Redesigning a minibinder for rat mannose-binding protein C

The target is the C-type lectin domain of rat mannose-binding protein C.

Target sequence: NVGKKYFMSSVRRMPLNRAKALCSELQGTVATPRNAEENRAIQNVAKDVAFLGITDQRTENVFEDLTGNRVRYTNWNEGEPNNVGSGENCVVLLTNGKWNDVPCSDSFLVVCE

Starting minibinder, 82 residues: ELTEEEKREKFLNQVKLLIKREFKELKEEAKELGLKEFDPETVQTLIDFSKNYGYGLTEEDKEELKEFVKEQKEEYKEILNQ

Backbone model:
């Protein structure tokens, strides 16, 4: 029972760089679920597919939060991440709570924490 | 370190900041397109804001946020029609 987190979703879709800027403007960051309970909370807040604060931009196939720490908790959709085709370095939470990798330049909702 | 109540109040203020930002964006888009009204789907989403929250908000908090959205809508609508 470690500290309560609050999550809020954007109402507009945006690419990751704008998502990071929005969350920073709100004095938070793009949400990174650390366990299944947090993943469900983020799923409940997001009305549609949303960015998570997880990328492999620094090192392909090494997924890190936005502060550069390797993530331990994952909830990948079946067959993801597939490593076929470069350029999909960002992670989204699908409406069913599972994760897909996507291009960081595509536009999605964002959940901030 | 913030108390649980202070964390909740900080979060409510952050949500209000997001709402203000969204109406600023709506106003700018409407002016660029020559519109006199906001996109009704976006306004309805902001009014139904209760599903955009995390833990710990009471029904009173959610009602306060709904009223805040309505106030922002009216304020920005007046600016839009000037």
């Amino acid at each position: 029972n470690v500290g309560k987190k609050y999550f809020m979703s954007s109402v507009r879709r945006m690419p990751l760089n704008r998502a990071k800027a929005l969350c920073s403007e709100l004095q938070g960051t793009v949400a990174t679920p650390r366990n299944a309970e947090e993943n469900r909370a983020i799923q409940n807040v997001a009305k549609d597919v949303a960015f998570l604060g997880i990328t492999d931009q620094r090192t392909e196939n090494v997924f890190e939060d936005l502060t550069g720490n390797r993530v331990r908790y994952t909830n990948w959709n079946e067959g993801e991440p597939n490593n076929v085709g470069s350029g999909e370095n960002c992670v989204v939470l699908l409406t069913n709570g599972k994760w897909n990798d996507v291009p960081c330049s595509d536009s999605f909702l964002v959940v901030c924490e | 370190e913030l108390t649980e109540e202070e964390k909740r109040e900080k979060f409510l203020n952050q949500v209000k900041l997001l709402i203000k930002r969204e109406f600023k964006e709506l106003k700018e888009e409407a002016k660029e397109l020559g519109l006199k009204e906001f996109d009704p789907e976006t306004v309805q989403t902001l009014i139904d804001f209760s599903k955009n929250y995390g833990y710990g908000l009471t029904e009173e908090d959610k009602e306060e946020l709904k009223e805040f959205v309505k106030e922002q809508k009216e304020e920005y609508k007046e600016i839009l029609n000037q």

All structures and binding outcomes described here are computed predictions, not measurements.

When Gln14→Ile, Arg21→His and Tyr53→Glu are introduced into the starting binder, the predicted complex is weaker. Originally, Gln14 in the binder's first helix hydrogen-bonds to the backbone of target Leu26, and Arg21 forms a salt bridge with target Glu25. Isoleucine's side chain cannot hydrogen-bond, and histidine is shorter than arginine and mostly uncharged. Either loss could matter, as could the new charge at loop position 53, but this candidate cannot be placed reliably on the target.

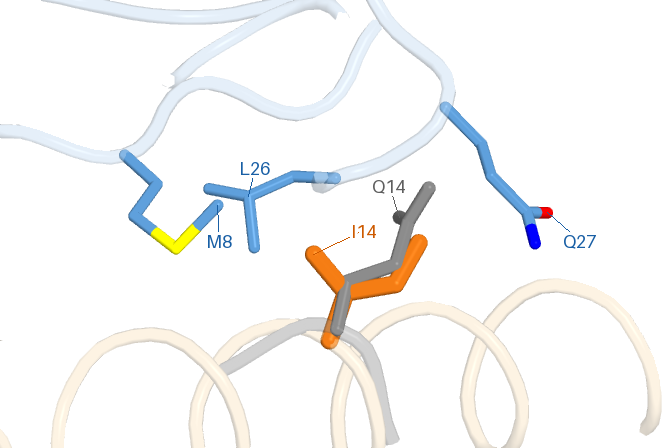
Gln14→Ile, with the old side chain in gray, the new one in orange, and target Met8, Leu26 and Gln27 in blue. These views use one predicted model apiece and draw its polar contacts as dashes; the text counts only contacts that most of the models share.

Swapping in Glu4→Asn, Phe11→Leu and Leu17→Met, all in the first helix, leaves a binder predicted to be about equally good. Leu11 keeps the phenylalanine's contacts with target Tyr6 and Met8 but loses Phe7. Meanwhile, Asn4 hydrogen-bonds to target Asn1, and Met17 settles against target Leu26. Gains and losses may cancel, and the changes are not kept.

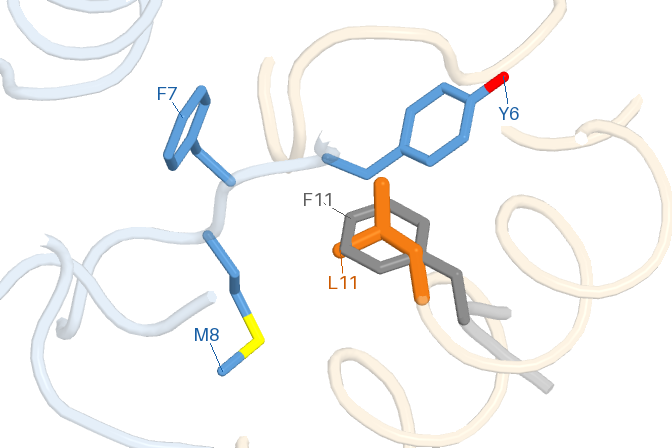
Phe11→Leu beside target Tyr6, Phe7 and Met8.

Once Glu9→Gln is in the sequence, predicted affinity is essentially unchanged. Neither side chain at this first-helix position makes lasting contact with the target, which probably explains why removing the charge matters so little.

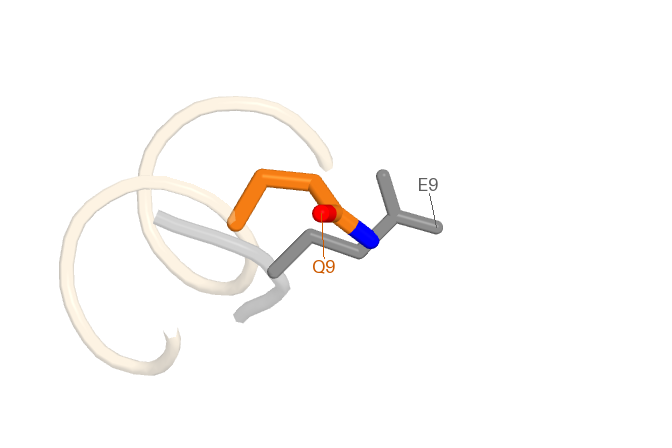
Glu9→Gln, with no target residue near enough to draw.

When Glu22→Ala, Glu29→Leu and Leu46→Glu go in together, the modelled complex is far weaker. Both original glutamates, on the first helix, form salt bridges with target Arg12, while Leu46, on the second, rests against target Val11. The candidate removes those acidic partners and puts a charge where a nonpolar contact was. That is a plausible cause, though no dependable binding geometry emerges to confirm it.

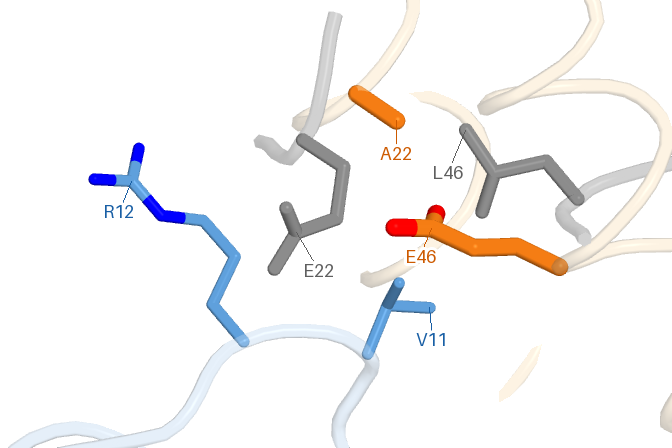
Glu22→Ala and Leu46→Glu with target Val11 and Arg12.

Swapping in Tyr53→Ile is predicted to give a binder about as good as the original. The tyrosine in this loop only grazes target Phe7 and Val45, whereas isoleucine sits against target Met8. The added nonpolar contact brings no clear benefit.

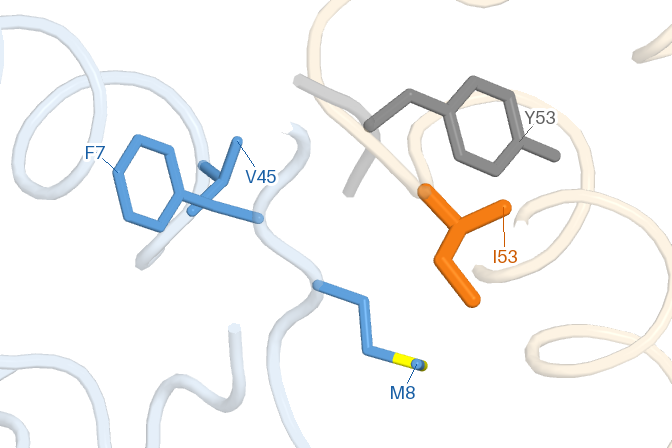
Tyr53→Ile near target Phe7, Met8 and Val45.

With Val15→Ile in the first helix, computed affinity stays about the same. Both side chains only brush target Met8, so the extra carbon seems to find little to do. The starting sequence remains the best design so far.

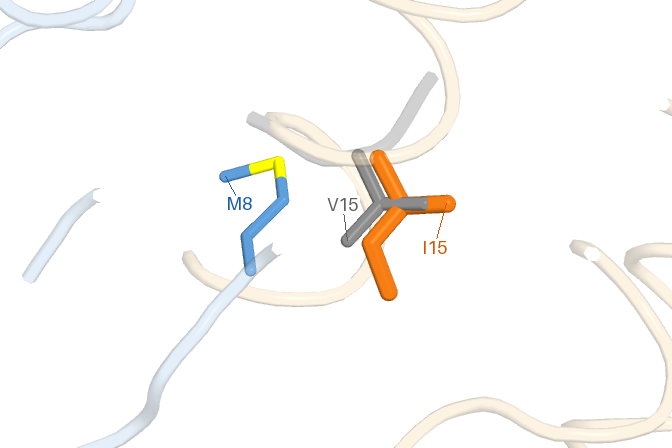
Val15→Ile next to target Met8.

When Arg21→Leu, Thr42→Glu and Tyr55→Glu are introduced, the predicted complex is tighter. Leu21 lies against target Glu25 in place of the arginine's salt bridge, so that charge pair appears dispensable. In the loop, position 55 trades contact with target Ala41 for a light touch on Tyr6, while position 42 in the second helix has no steady partner before or after.

Elsewhere, binder Leu18 reaches target Met8, and binder Glu22 exchanges its salt bridge with target Arg12 for a hydrogen bond to the backbone of target Val11. No single change can be credited, and all three carry forward in what is now the best design so far.

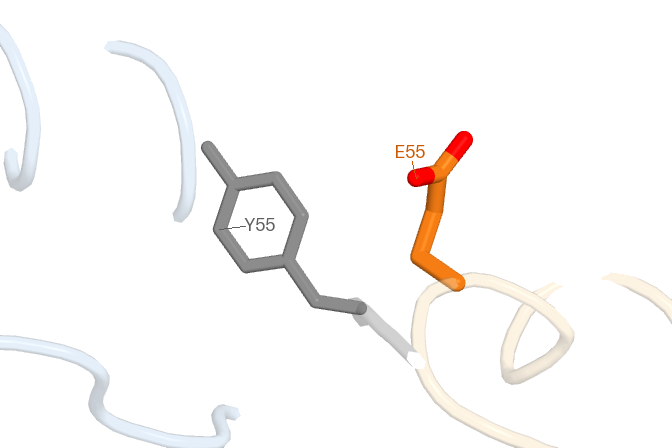
Tyr55→Glu, with the old binder laid onto the new pose and no target residue near enough to draw.

Swapping Gln14→Leu, Glu22→Gln and Glu25→Gly into this design leaves a binder predicted to be far weaker. Leu14 still meets target Met8 but loses the hydrogen bond to target Leu26. Gln22 stays well engaged, bonding to the backbone of target Val11 and Arg12. Gly25 gives up a salt bridge with target Arg18 and most of the contact with Arg12, and glycine also tends to destabilize helices. Positions 14 and 25 look the likelier culprits, but the effects cannot be separated.

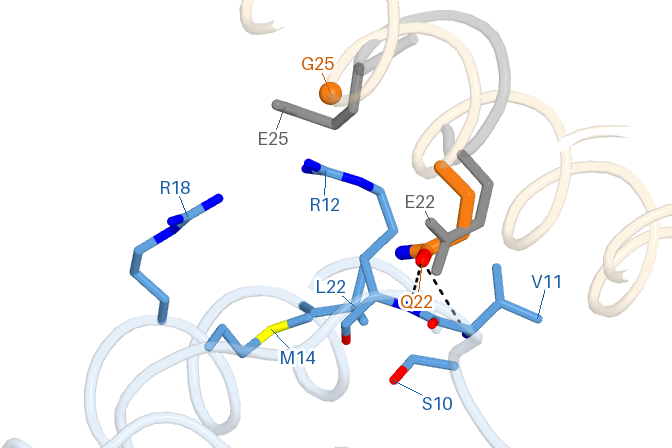
Binder Glu22→Gln and Glu25→Gly among target residues including Val11, Arg12 and Arg18.

Once Phe11→Ile is in the sequence, predicted affinity is lower. The phenylalanine ring spans target Tyr6, Phe7 and Met8, while isoleucine only skims Tyr6. Leucine, tolerated earlier alongside other changes, kept more of this contact. Shape and reach therefore seem to count here, beyond simply being hydrophobic.

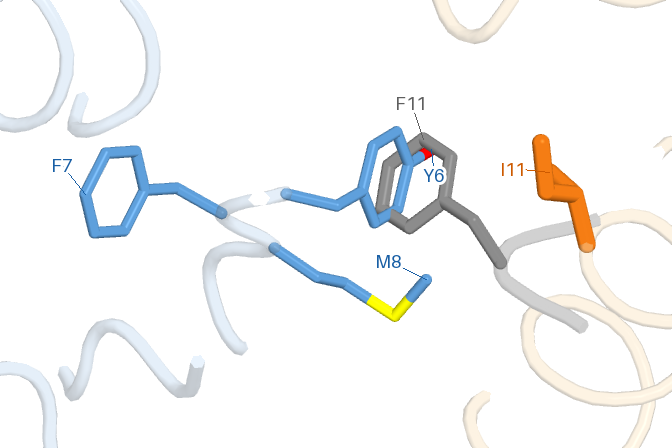
Phe11→Ile facing target Tyr6, Phe7 and Met8.

When Leu17→Phe is introduced, the modelled complex is weaker. The ring keeps leucine's contact with target Leu26 and extends to target Glu25, but binder Leu21 loses its own contact with that glutamate. A rigid ring may crowd its neighbour one helical turn away, where the flexible methionine tried earlier could adapt.

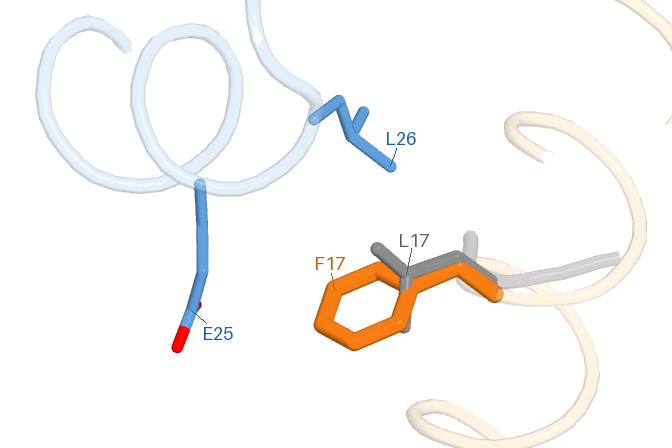
Leu17→Phe beside target Glu25 and Leu26.

Swapping in Glu4→Lys, Leu18→Arg and Phe49→Gln is expected to leave a much weaker binder. Glu4 has no regular partner, but Leu18 nestles among target Met8, Leu22 and Leu26, and Phe49 in the second helix covers target Val11. Burying charged or polar groups against such surfaces costs them their contact with water, which probably explains the drop. The new complex is too uncertain to show where those side chains end up.

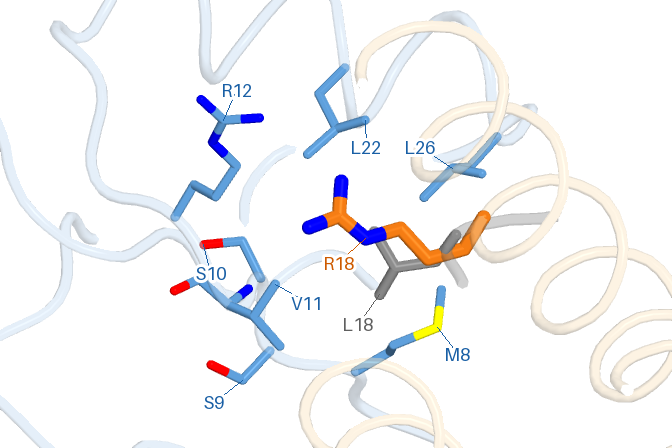
Leu18→Arg with surrounding target residues including Met8, Leu22 and Leu26.

With Arg8→Met, Glu22→Tyr and Gly56→Ile in place, computed affinity is about unchanged. Binder Met8 in the first helix and Ile56 in the loop both press on target Tyr6, which their predecessors hardly reached. Tyr22 stays against target Val11 and Arg12 without the backbone hydrogen bond, and binder Glu25 picks up a salt bridge to Arg12. The exchange appears roughly even and is not adopted.

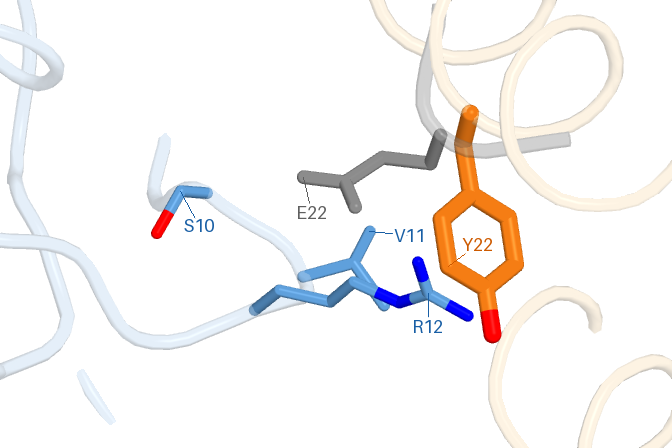
Glu22→Tyr alongside target Ser10, Val11 and Arg12.

When Glu25→Val is made in the binder, the predicted complex is about as tight as before. Valine keeps the contact with target Arg12 but cannot form the salt bridge with target Arg18. Binder Glu22 regains its own bridge to Arg12, which may compensate.

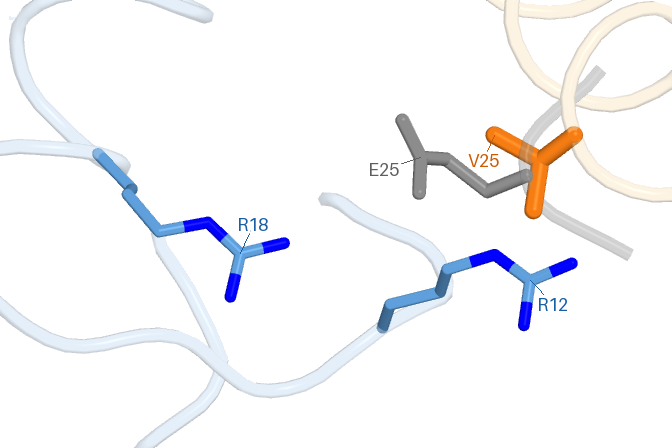
Binder Glu25→Val near target Arg12 and Arg18.

Swapping in Glu22→Val gives a binder predicted to be about equally good. Valine holds on to target Val11 but loses the hydrogen bond to its backbone and the contact with target Arg12. As with tyrosine here, binder Glu25 pairs with Arg12, suggesting that neighbouring glutamates can cover for one another. Neither valine change is kept.

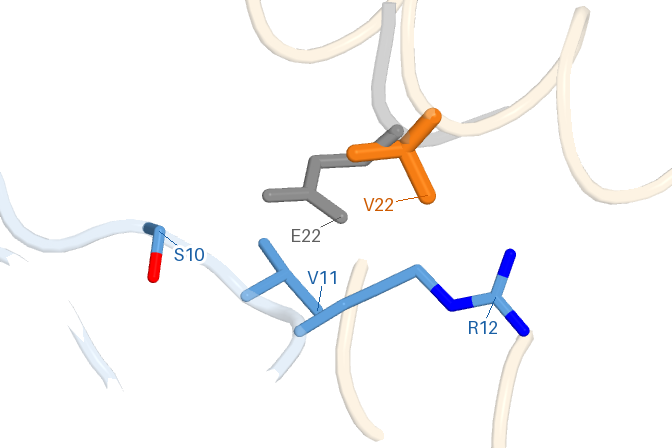
Glu22→Val alongside target Ser10, Val11 and Arg12.

Once Arg8→Met is in the sequence by itself, predicted affinity is lower. Methionine makes fuller contact with target Tyr6 than arginine does, and binder Phe49 gains contact with target Lys47, so the contacts do not explain the decline. Its companions in the earlier combination may have offset the cost.

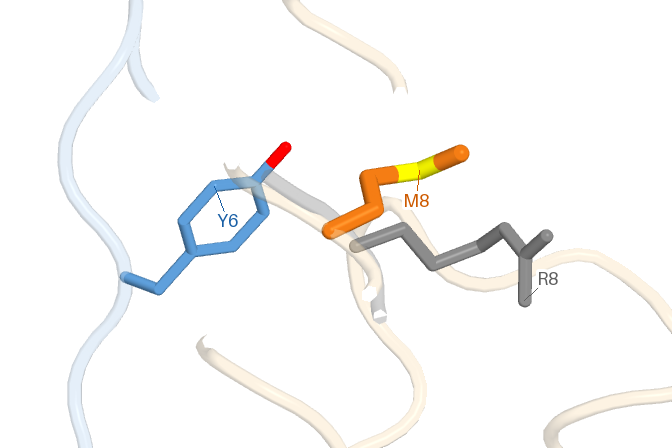
Binder Arg8→Met next to target Tyr6.

When Tyr53→Val is introduced, the predicted complex is far tighter. In the design being changed, the tyrosine leans on target Met8, whereas valine sits lightly near target Phe7, Met8 and Val45. Binder Glu22 recovers its salt bridge with target Arg12, while several other contacts fade. These shifts do not readily explain so large a gain. A compact side chain may let the binder seat better, although the slightly larger isoleucine made no clear difference in the starting sequence. Val53 joins the best design so far.

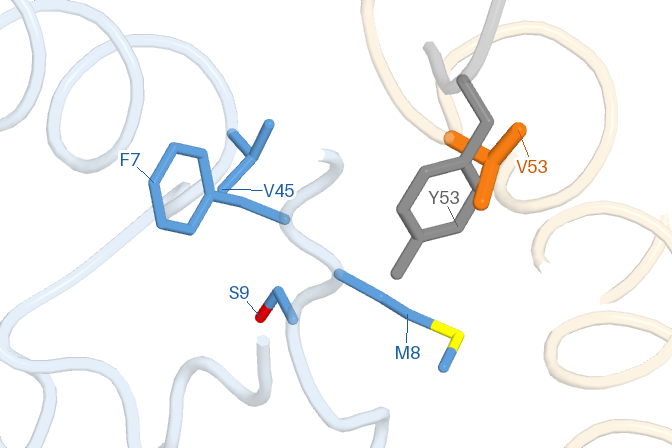
Tyr53→Val near target Phe7, Met8, Ser9 and Val45.

Swapping in Glu4→Met, Leu18→Met and Leu26→Lys, all on the binder's first helix, is predicted to weaken binding. Met4 rests on target Lys4, and Met18 keeps leucine's partners while adding target Ser10. Lys26, however, puts a positive charge close to target Arg12, which the leucine only brushed. Repulsion is a reasonable suspect, though it is not tested alone.

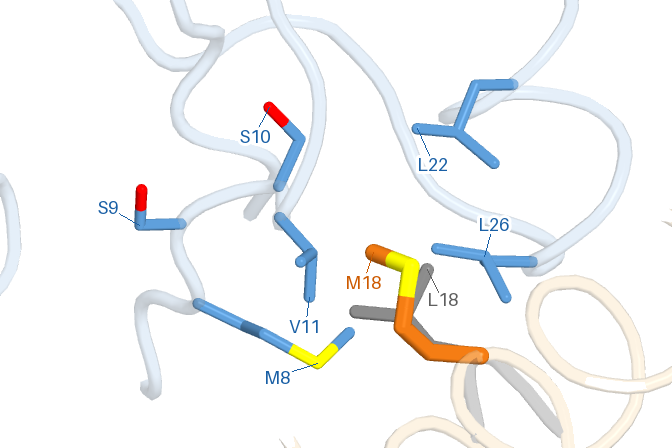
Leu18→Met among target residues including Met8, Ser10, Leu22 and Leu26.

Once Gln14→His, Leu21→Ile and Glu55→Tyr are in the sequence, computed affinity is far lower. Beforehand, Gln14 bonds to the backbone of target Leu26, Leu21 lies against target Glu25, and Glu55 skirts target Lys4, Tyr6 and Asn44. Histidine may not reproduce that hydrogen bond, and restoring tyrosine removes a negative charge near the lysine. With no trustworthy placement for this candidate, both explanations are tentative.

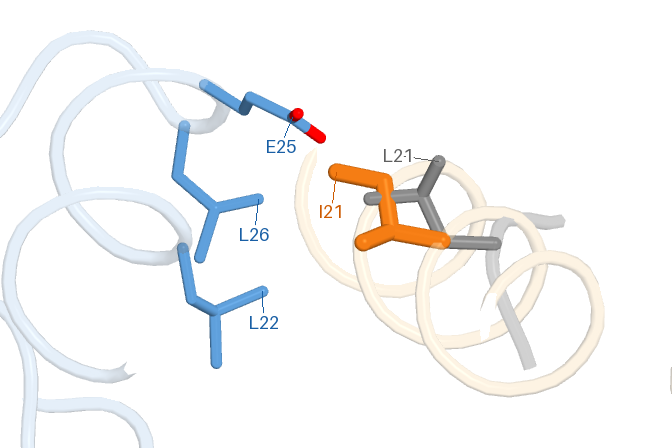
Leu21→Ile facing target Leu22, Glu25 and Leu26.

The best design overall carries Arg21→Leu, Thr42→Glu, Tyr53→Val and Tyr55→Glu. It is predicted to bind far better than the starting design, and its interface is modelled with confidence.

Final sequence: ELTEEEKREKFLNQVKLLIKLEFKELKEEAKELGLKEFDPEEVQTLIDFSKNVGEGLTEEDKEELKEFVKEQKEEYKEILNQ

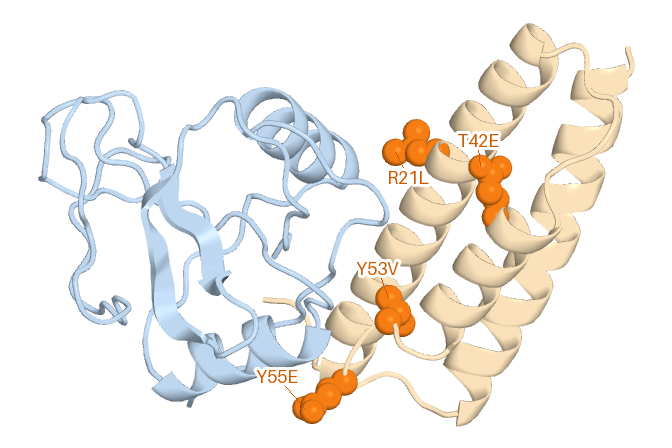
The final complex, with the target in pale blue, the binder in pale orange, and side chains that differ from the start as orange spheres.

Against this target, the predictions favor a largely hydrophobic binding face. On the binder's first helix, Phe11 covers target Tyr6, Phe7 and Met8, and Leu18 fits among target Met8, Leu22 and Leu26, with binder Val15 and Leu17 alongside. On the second helix, Leu46 and Phe49 meet target Val11. In the loop, a small valine at position 53 gives the clearest single gain. Binder Leu21, Glu42 and Glu55 are favored as a set.

Polar contacts border this face. Binder Gln14 bonds to the backbone of target Leu26, and every candidate replacing it fares worse, though always with other changes present. Target Arg12 appears to suit acidic neighbours, here binder Glu22 and Glu29, although binder position 22 or 25 can individually take valine.

The predictions argue against isoleucine at binder position 11, phenylalanine at 17 and a lone methionine change at 8. Less directly, the combined changes warn against charged or polar side chains at 18, 46 and 49, glycine at 25, and a positive charge at 26 beside target Arg12.